# Nanobody mutants against a Lachnospiraceae Spx/MgsR regulator

The target is a Spx/MgsR family transcriptional regulator from Lachnospiraceae.

Target sequence: MNVLIAYDRCSTCKRAEDFLKAQGVSFQKRPIKEENPTAKEIHEMRERSGLPLKRFFNTSGLLYKSMNLKDKLPDMSEEEQEQLLSTDGMLVKRPIFLYGEKVLVGFKEKEWLLALGKSV

Starting nanobody (VHH), numbered sequentially: EVQLVESGGGLVQPGGSLTLSCAASGFTFPPPLMAWYRQAPGKKRELVAFIFPSGSANYMDSVKGRFTISRDNAKNSVYLQMNSLRAEDTAVYYCAALDRVRGSLSWGQGTLVTVSS

The predicted pose of the binder on its target:
Amino acid sequence: MNVLIAYDRCSTCKRAEDFLKAQGVSFQKRPIKEENPTAKEIHEMRERSGLPLKRFFNTSGLLYKSMNLKDKLPDMSEEEQEQLLSTDGMLVKRPIFLYGEKVLVGFKEKEWLLALGKSV
Amino acid sequence: EVQLVESGGGLVQPGGSLTLSCAASGFTFPPPLMAWYRQAPGKKRELVAFIFPSGSANYMDSVKGRFTISRDNAKNSVYLQMNSLRAEDTAVYYCAALDRVRGSLSWGQGTLVTVSS
Repeated sequence: MNVLIAYDRCSTCKRAEDFLKAQGVSFQKRPIKEENPTAKEIHEMRERSGLPLKRFFNTSGLLYKSMNLKDKLPDMSEEEQEQLLSTDGMLVKRPIFLYGEKVLVGFKEKEWLLALGKSV
Repeated sequence: EVQLVESGGGLVQPGGSLTLSCAASGFTFPPPLMAWYRQAPGKKRELVAFIFPSGSANYMDSVKGRFTISRDNAKNSVYLQMNSLRAEDTAVYYCAALDRVRGSLSWGQGTLVTVSS
């Protein structure tokens, strides 16, 4: 089942949702704040996507900035980073789209078109 | 079944100090992360500091150098030493611990810290 993990007050998430509907893609919505990803889920998404764990952090967020995570993440193991991401959905980059075996992190229309098997 | 019990809150003057304590019980595995959050009146709950079993800790910028988080792994307890307290530190402070089995945080009931002359 396809899953869009998103925040309902996030304009980028709304654009991604509208984009998927326009492409005729069915999916379930998962609210990132109330049903935030677990450490195990983050680990699995990273493994499936091959993306660096940094891509899963909401680097523009106030919590990321106020904890100076840019300078602290290199000192944390990947397990510790996954544990940290699981503590607050607002730390996690959104939207995330789970599409079969693919994991798309952050909405980029050209990337998402390519993942859906459509011409850019 | 999982419980986190905070203590040590109270009224303190600006520039003063308090130590918050939190005892965790009922966890199947030692929590891989323990943390202090706070919620000031009219504001959202915010992460203040967190600590891993190794003792590796991180702090929000506004408390860095004034607050120290520590943990006792044998007791599953976490502490927050708060020095040089300011009126802006007034909040309900919550202990939190990551439950490895559930994959989510468990929370205490909170302890009130009031910094006022």

All structures and binding outcomes described here are computed predictions, not measurements.

## Phe52Ala/Tyr59Ala

Two aromatic residues in the binder's CDR2 become alanine. Phe52 rests against target Met76 and Glu80, while Tyr59 only grazes target Ser66 and Met67. Relative to the starting design, the initial reference, this mutant is predicted to diminish binding greatly. No reliable pose emerges. Losing the Phe52 packing is the likelier cause, although the mutations are not separated.

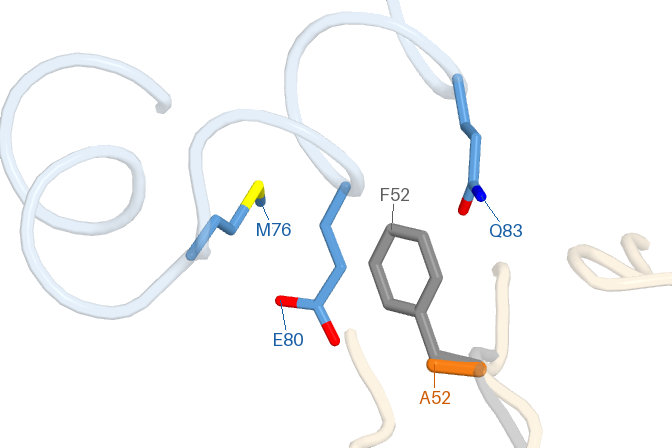
Phe52Ala overlaid on the reference pose, with the old side chain in gray, the new one in orange, and target Met76, Glu80 and Gln83 in blue. The close-ups each come from a single predicted structure, whose polar contacts are dashed; some don't hold up in repeat predictions, and the text doesn't count them.

## Asn58Ser/Arg102Leu/Leu105Gly

In the binder, CDR2 Asn58 brushes target Met67, Lys72 and Met76, CDR3 Arg102 brushes target Thr38, and Leu105 packs against target Thr87. The triple mutant is predicted to be strongly deleterious. It cannot be placed confidently on the target. Removing the leucine side chain may be responsible, but any of the three mutations could contribute.

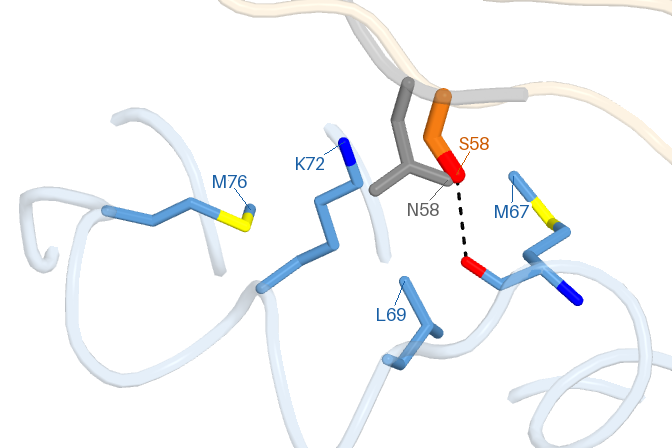
Asn58Ser with target Met67, Leu69, Lys72 and Met76.

## Pro32Gly

Glycine replaces CDR1 Pro32, which lies against Gln83 on a target helix. The mutation is predicted to boost binding greatly, and the mutant becomes the reference.

Gly32 hardly reaches Gln83, but hydrogen bonds appear from the binder's Leu33 backbone to target Gln83, from Ser54 to target Glu80, and from the Tyr59 backbone to target Lys72. Binder Lys44 no longer sits near the like-charged target Lys33, while Leu47 and Phe50 lose their packing with target Leu63 and Met67, respectively. A more flexible loop may let the binder settle differently.

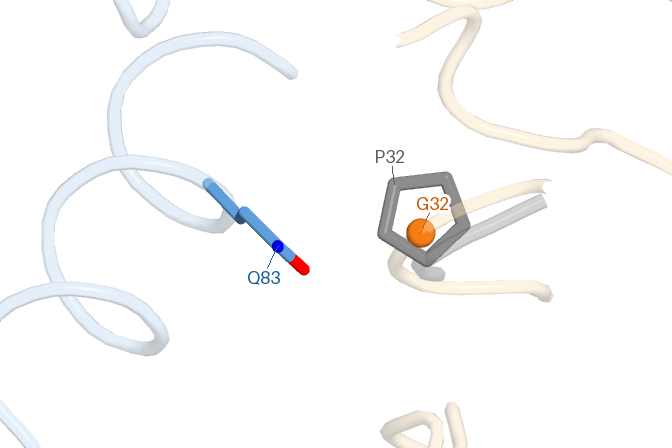
Pro32Gly beside target Gln83.

## Phe52Asn/Leu98Arg

Polar residues replace binder Phe52, which covers target Met76 and Glu80, and CDR3 Leu98, which leans on target Gln83. The pair is expected to hurt binding severely and is not kept. No dependable pose is found, plausibly because an amide and a charged side chain substitute poorly for nonpolar packing.

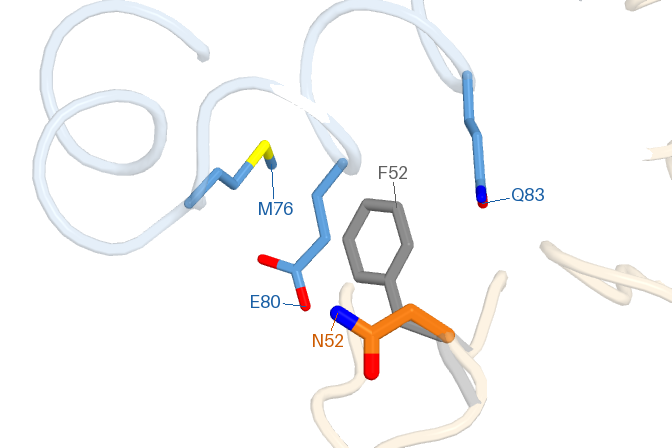
Phe52Asn overlaid on the reference pose, with target Met76, Glu80 and Gln83.

## Phe29Ser/Gly32Pro/Asn58Ser

In the reference, CDR1 Phe29 has no persistent target contact, Gly32 grazes target Gln83, and Asn58 packs against target Lys72. The combined mutations are predicted to be beneficial, and this mutant becomes the reference.

Pro32 again packs against Gln83, and Ser58 lightly touches target Met67, Lys72 and Met76. The hydrogen bonds gained with Gly32 disappear, but binder Leu47 regains target Leu63, and Phe50 now engages target Met67 and Leu69. A smaller residue at 58 may let these hydrophobic surfaces meet, although this mutant alone cannot assign the credit.

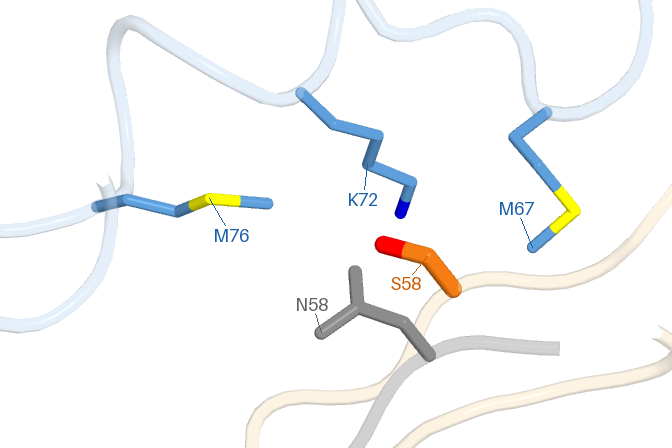
Asn58Ser with target Met67, Lys72 and Met76.

## Arg100Lys

Lysine replaces CDR3 Arg100, which forms a salt bridge with target Glu79. The mutation is predicted to be neutral, and the reference keeps arginine. Lys100 retains the charge but makes only glancing contact with Glu79, suggesting that the salt bridge itself adds little.

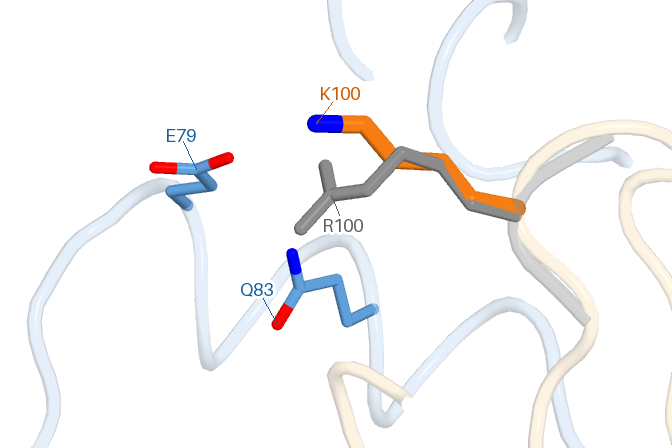
Arg100Lys with target Glu79 and Gln83.

## Ala57Thr/Ser58Asn/Val101Gly

Binder Ala57 grazes target Lys72, Ser58 grazes target Met67, Lys72 and Met76, and CDR3 Val101 makes no lasting contact. Mutating all three is predicted to be highly damaging, so the reference stands. Thr57 and Gly101 add no contacts, whereas Asn58 packs against Met67 and Lys72 and hydrogen-bonds to the Met67 backbone. These added contacts do not explain the loss.

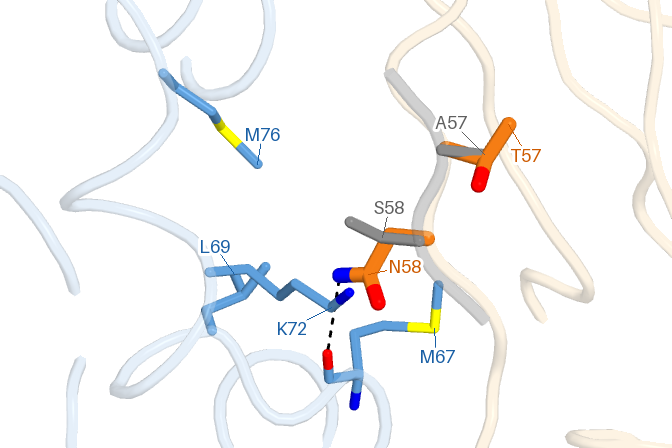
Ser58Asn and Ala57Thr with target Met67, Leu69, Lys72 and Met76.

## Ser58Asn

Binder Ser58, in light contact with target Met67, Lys72 and Met76, reverts to asparagine on its own. This is predicted to diminish binding, and serine stays. Asn58 packs against Lys72, but its larger amide may fit poorly beside the two methionines. The comparison supports a contribution from serine in Phe29Ser/Gly32Pro/Asn58Ser.

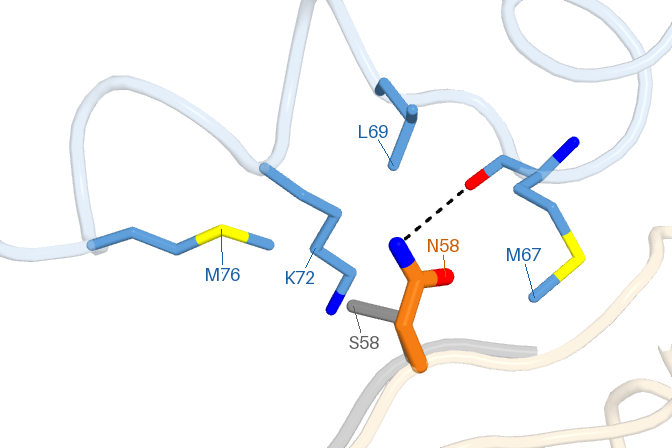
Ser58Asn with target Met67, Leu69, Lys72 and Met76.

## Ala57Thr/Ser58Asn

Binder Ala57 and Ser58, both at the edge of target Lys72, are mutated with Val101 left intact. The pair is predicted to be strongly deleterious and is not retained.

Thr57 still only grazes Lys72. Asn58 packs against target Met67 and Lys72 and bonds to the Met67 backbone, while binder Phe50 loses target Leu69. Val101Gly is thus unnecessary for a large loss, and Thr57 appears to aggravate the cost of Asn58, perhaps through crowding.

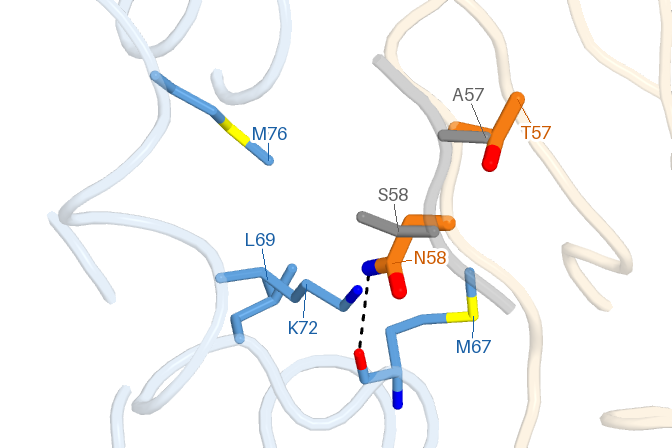
Ala57Thr and Ser58Asn near target Met67, Leu69, Lys72 and Met76.

## Leu105Pro

Proline replaces CDR3 Leu105, which sits against Thr87 on a target helix. The mutation is expected to hurt binding badly, and leucine is kept.

Pro105 has no stable target contact, and the pose shifts. Binder Ser58 gains a hydrogen bond to the backbone of target Met67 and Asp61 packs against target Ser66, but Leu33 leaves target Leu84 and Thr87. Leu105 probably helps seat the binder on this helix, although proline may also distort CDR3.

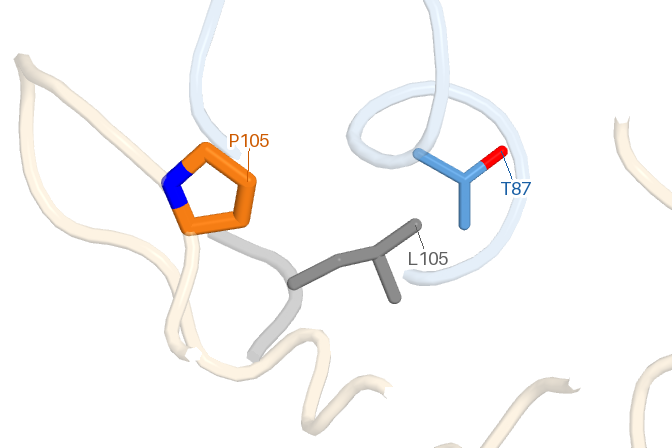
Leu105Pro and target Thr87.

## Pro32Ala/Ser58Asn/Arg100Lys

Binder Pro32 packs against target Gln83, Ser58 skims target Met67, Lys72 and Met76, and Arg100 pairs with target Glu79. The triple mutant is predicted to diminish binding sharply and is set aside.

Ala32 keeps the Gln83 contact, Asn58 packs against Lys72 and bonds to the Met67 backbone, and Lys100 disengages. The loss exceeds that of Ser58Asn alone, so one or both of the other mutations probably add to it.

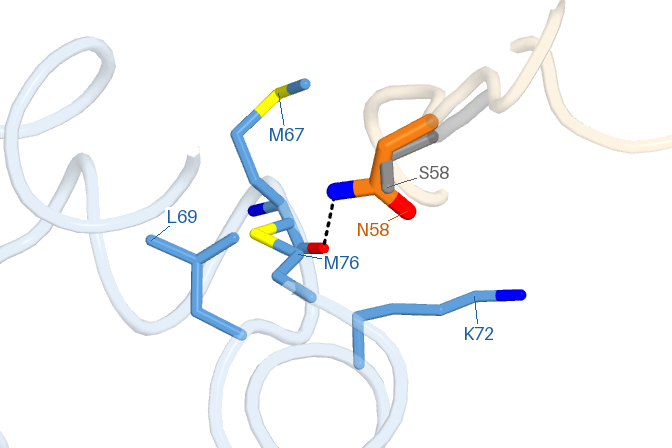
Ser58Asn beside target Met67, Leu69, Lys72 and Met76.

## Phe52Leu/Pro53Leu/Ser58Asn

Within CDR2, Phe52 lies on target Met76 and Glu80, Pro53 has no consistent contact, and Ser58 brushes target Met67, Lys72 and Met76. The mutant is predicted to be severely damaging, leaving the reference unchanged. No credible pose results. Losing the aromatic ring and the proline's backbone constraint may compound the cost of Asn58.

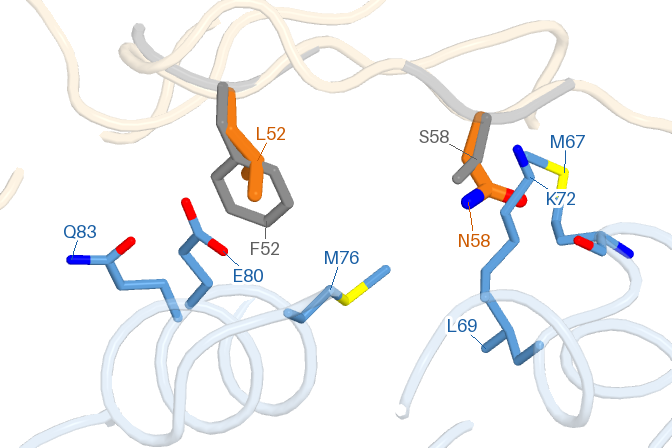
Phe52Leu and Ser58Asn overlaid on the reference pose, with target Met67, Leu69, Lys72, Met76, Glu80 and Gln83.

## Pro32Asn/Leu33His

These CDR1 mutations replace Pro32, which contacts target Gln83, and Leu33, which packs against target Leu84 and Thr87. They are predicted to be highly deleterious and are not kept. The binder's position becomes uncertain, possibly because more polar side chains suit the surface around Leu84 poorly.

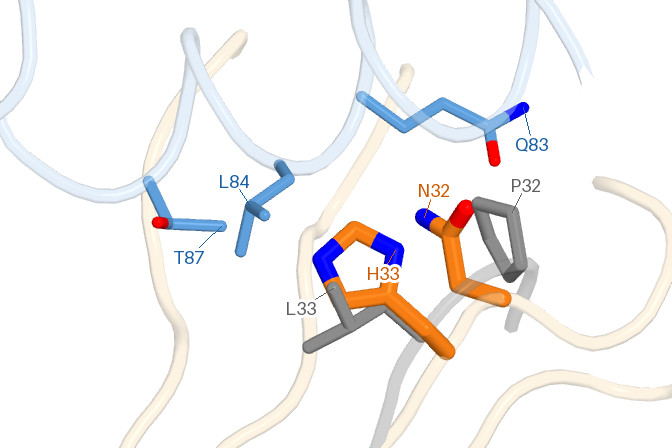
Leu33His and Pro32Asn overlaid on the reference pose, with target Gln83, Leu84 and Thr87.

## Phe52Val/Ser58Ile

Beta-branched residues replace binder Phe52, which rests on target Met76 and Glu80, and Ser58, which skims target Met67, Lys72 and Met76. The pair is expected to hurt binding greatly, and the reference stands. No trustworthy pose is obtained. Valine may be too short to replace the ring, and isoleucine too bulky for position 58.

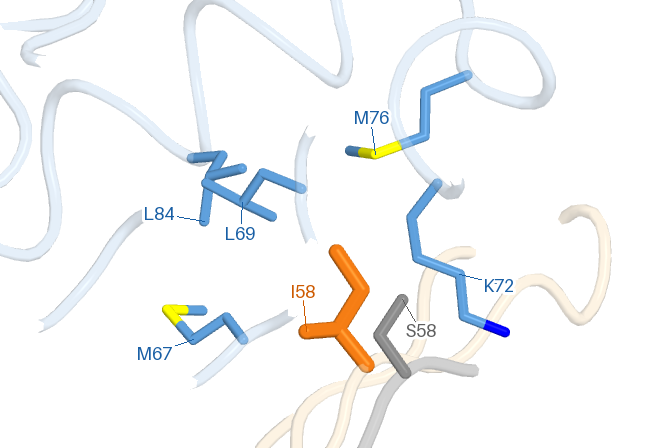
Ser58Ile with target Met67, Leu69, Lys72, Met76 and Leu84.

## Ala57Thr/Ser58Ala

Binder Ala57, which grazes target Lys72, becomes threonine, and Ser58, which grazes target Met67, Lys72 and Met76, becomes alanine. The pair is predicted to be advantageous and gives the new reference.

Thr57 remains peripheral, while Ala58 packs against Lys72. Binder Ser54 gains a hydrogen bond to target Glu80, and Ser56 gains one to the backbone of target Asp75. A methyl group may suit the lysine's aliphatic stem and let CDR2 settle closer. With Thr57 present, alanine fares far better than asparagine at 58, but whether threonine itself helps is unresolved.

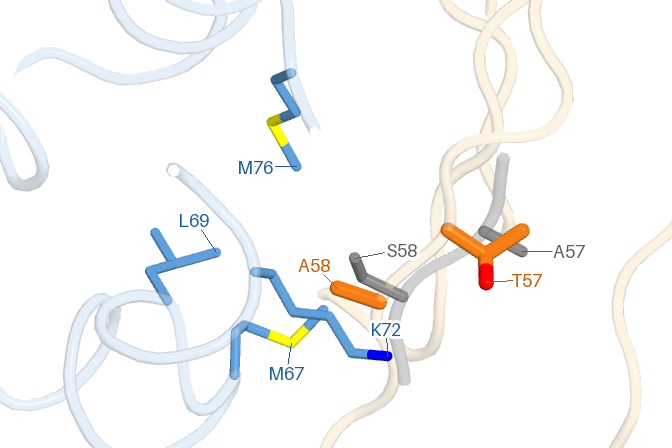
Ser58Ala and Ala57Thr with target Met67, Leu69, Lys72 and Met76.

## Phe50Ile

Isoleucine replaces CDR2 Phe50, which spans target Met67, Leu69, Met76 and Leu84. The mutation is predicted to diminish binding, so phenylalanine stays. Ile50 retains only Leu84, suggesting that this patch needs the ring's breadth as well as its hydrophobicity.

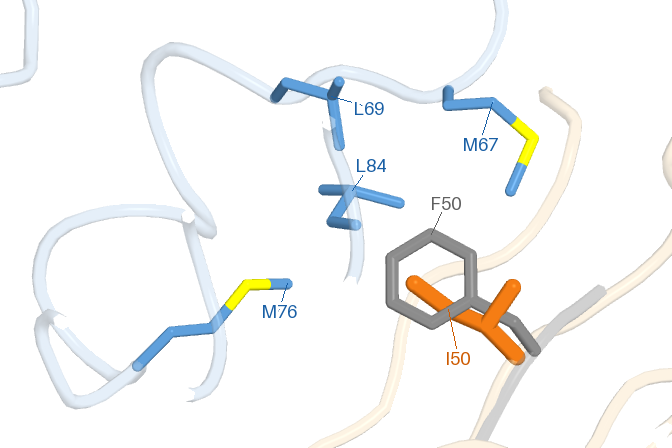
Phe50Ile with target Met67, Leu69, Met76 and Leu84.

## Tyr59Leu/Gly103Asn

CDR2 Tyr59 makes marginal contact with target Ser66 and Met67, as does CDR3 Gly103 with target Thr38 and Ser86. The mutations are predicted to be tolerated, with no clear gain, and are not carried forward. Leu59 keeps the same light contacts, and Asn103 packs against Thr38. Both positions appear peripheral, although opposing effects could cancel.

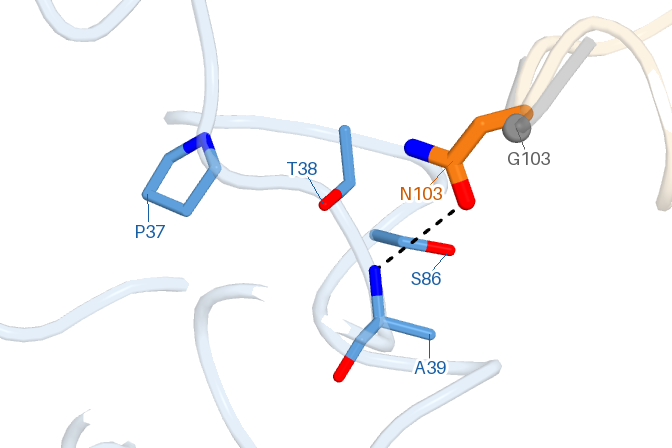
Gly103Asn with target Pro37, Thr38, Ala39 and Ser86.

## Phe29Ser/Ala57Thr/Asn58Ala

The best design overall is the reference established by Ala57Thr/Ser58Ala. It differs from the start by Phe29Ser/Ala57Thr/Asn58Ala, a combination predicted to boost binding greatly, and its interface is modelled with confidence.

Final sequence: EVQLVESGGGLVQPGGSLTLSCAASGFTSPPPLMAWYRQAPGKKRELVAFIFPSGSTAYMDSVKGRFTISRDNAKNSVYLQMNSLRAEDTAVYYCAALDRVRGSLSWGQGTLVTVSS

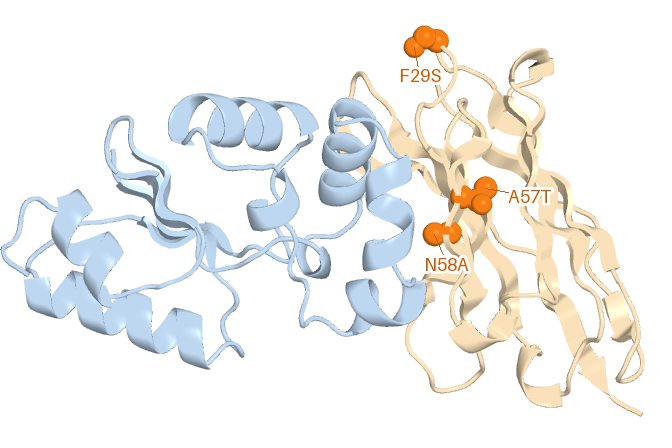
The final complex, with the target in pale blue, the binder in pale orange, and side chains that differ from the start as orange spheres.

The predictions favor a binder with aromatic rings at 50 and 52. Phe50 covers target Met67, Leu69, Met76 and Leu84, and Phe52 lies across target Met76, Glu80 and Gln83. Nonpolar binder residues Pro32, Leu33, Leu98 and Leu105 line the target helix bearing Gln83, Leu84 and Thr87, although glycine at 32 is favored in the starting background. In the framework, Leu47 meets target Leu63 and Met67, and Asp61 forms a backbone hydrogen bond with target Ser66.

At binder position 58 they favor a small residue, serine or alanine (the latter alongside Thr57), with Ser54 and Ser56 free to hydrogen-bond to the target. Positions 59, 100 and 103 appear more permissive. The predictions argue against asparagine at 58, isoleucine at 50 and proline at 105. Every mutant that replaces Phe52 or Leu33 also fares much worse, though each carries other mutations.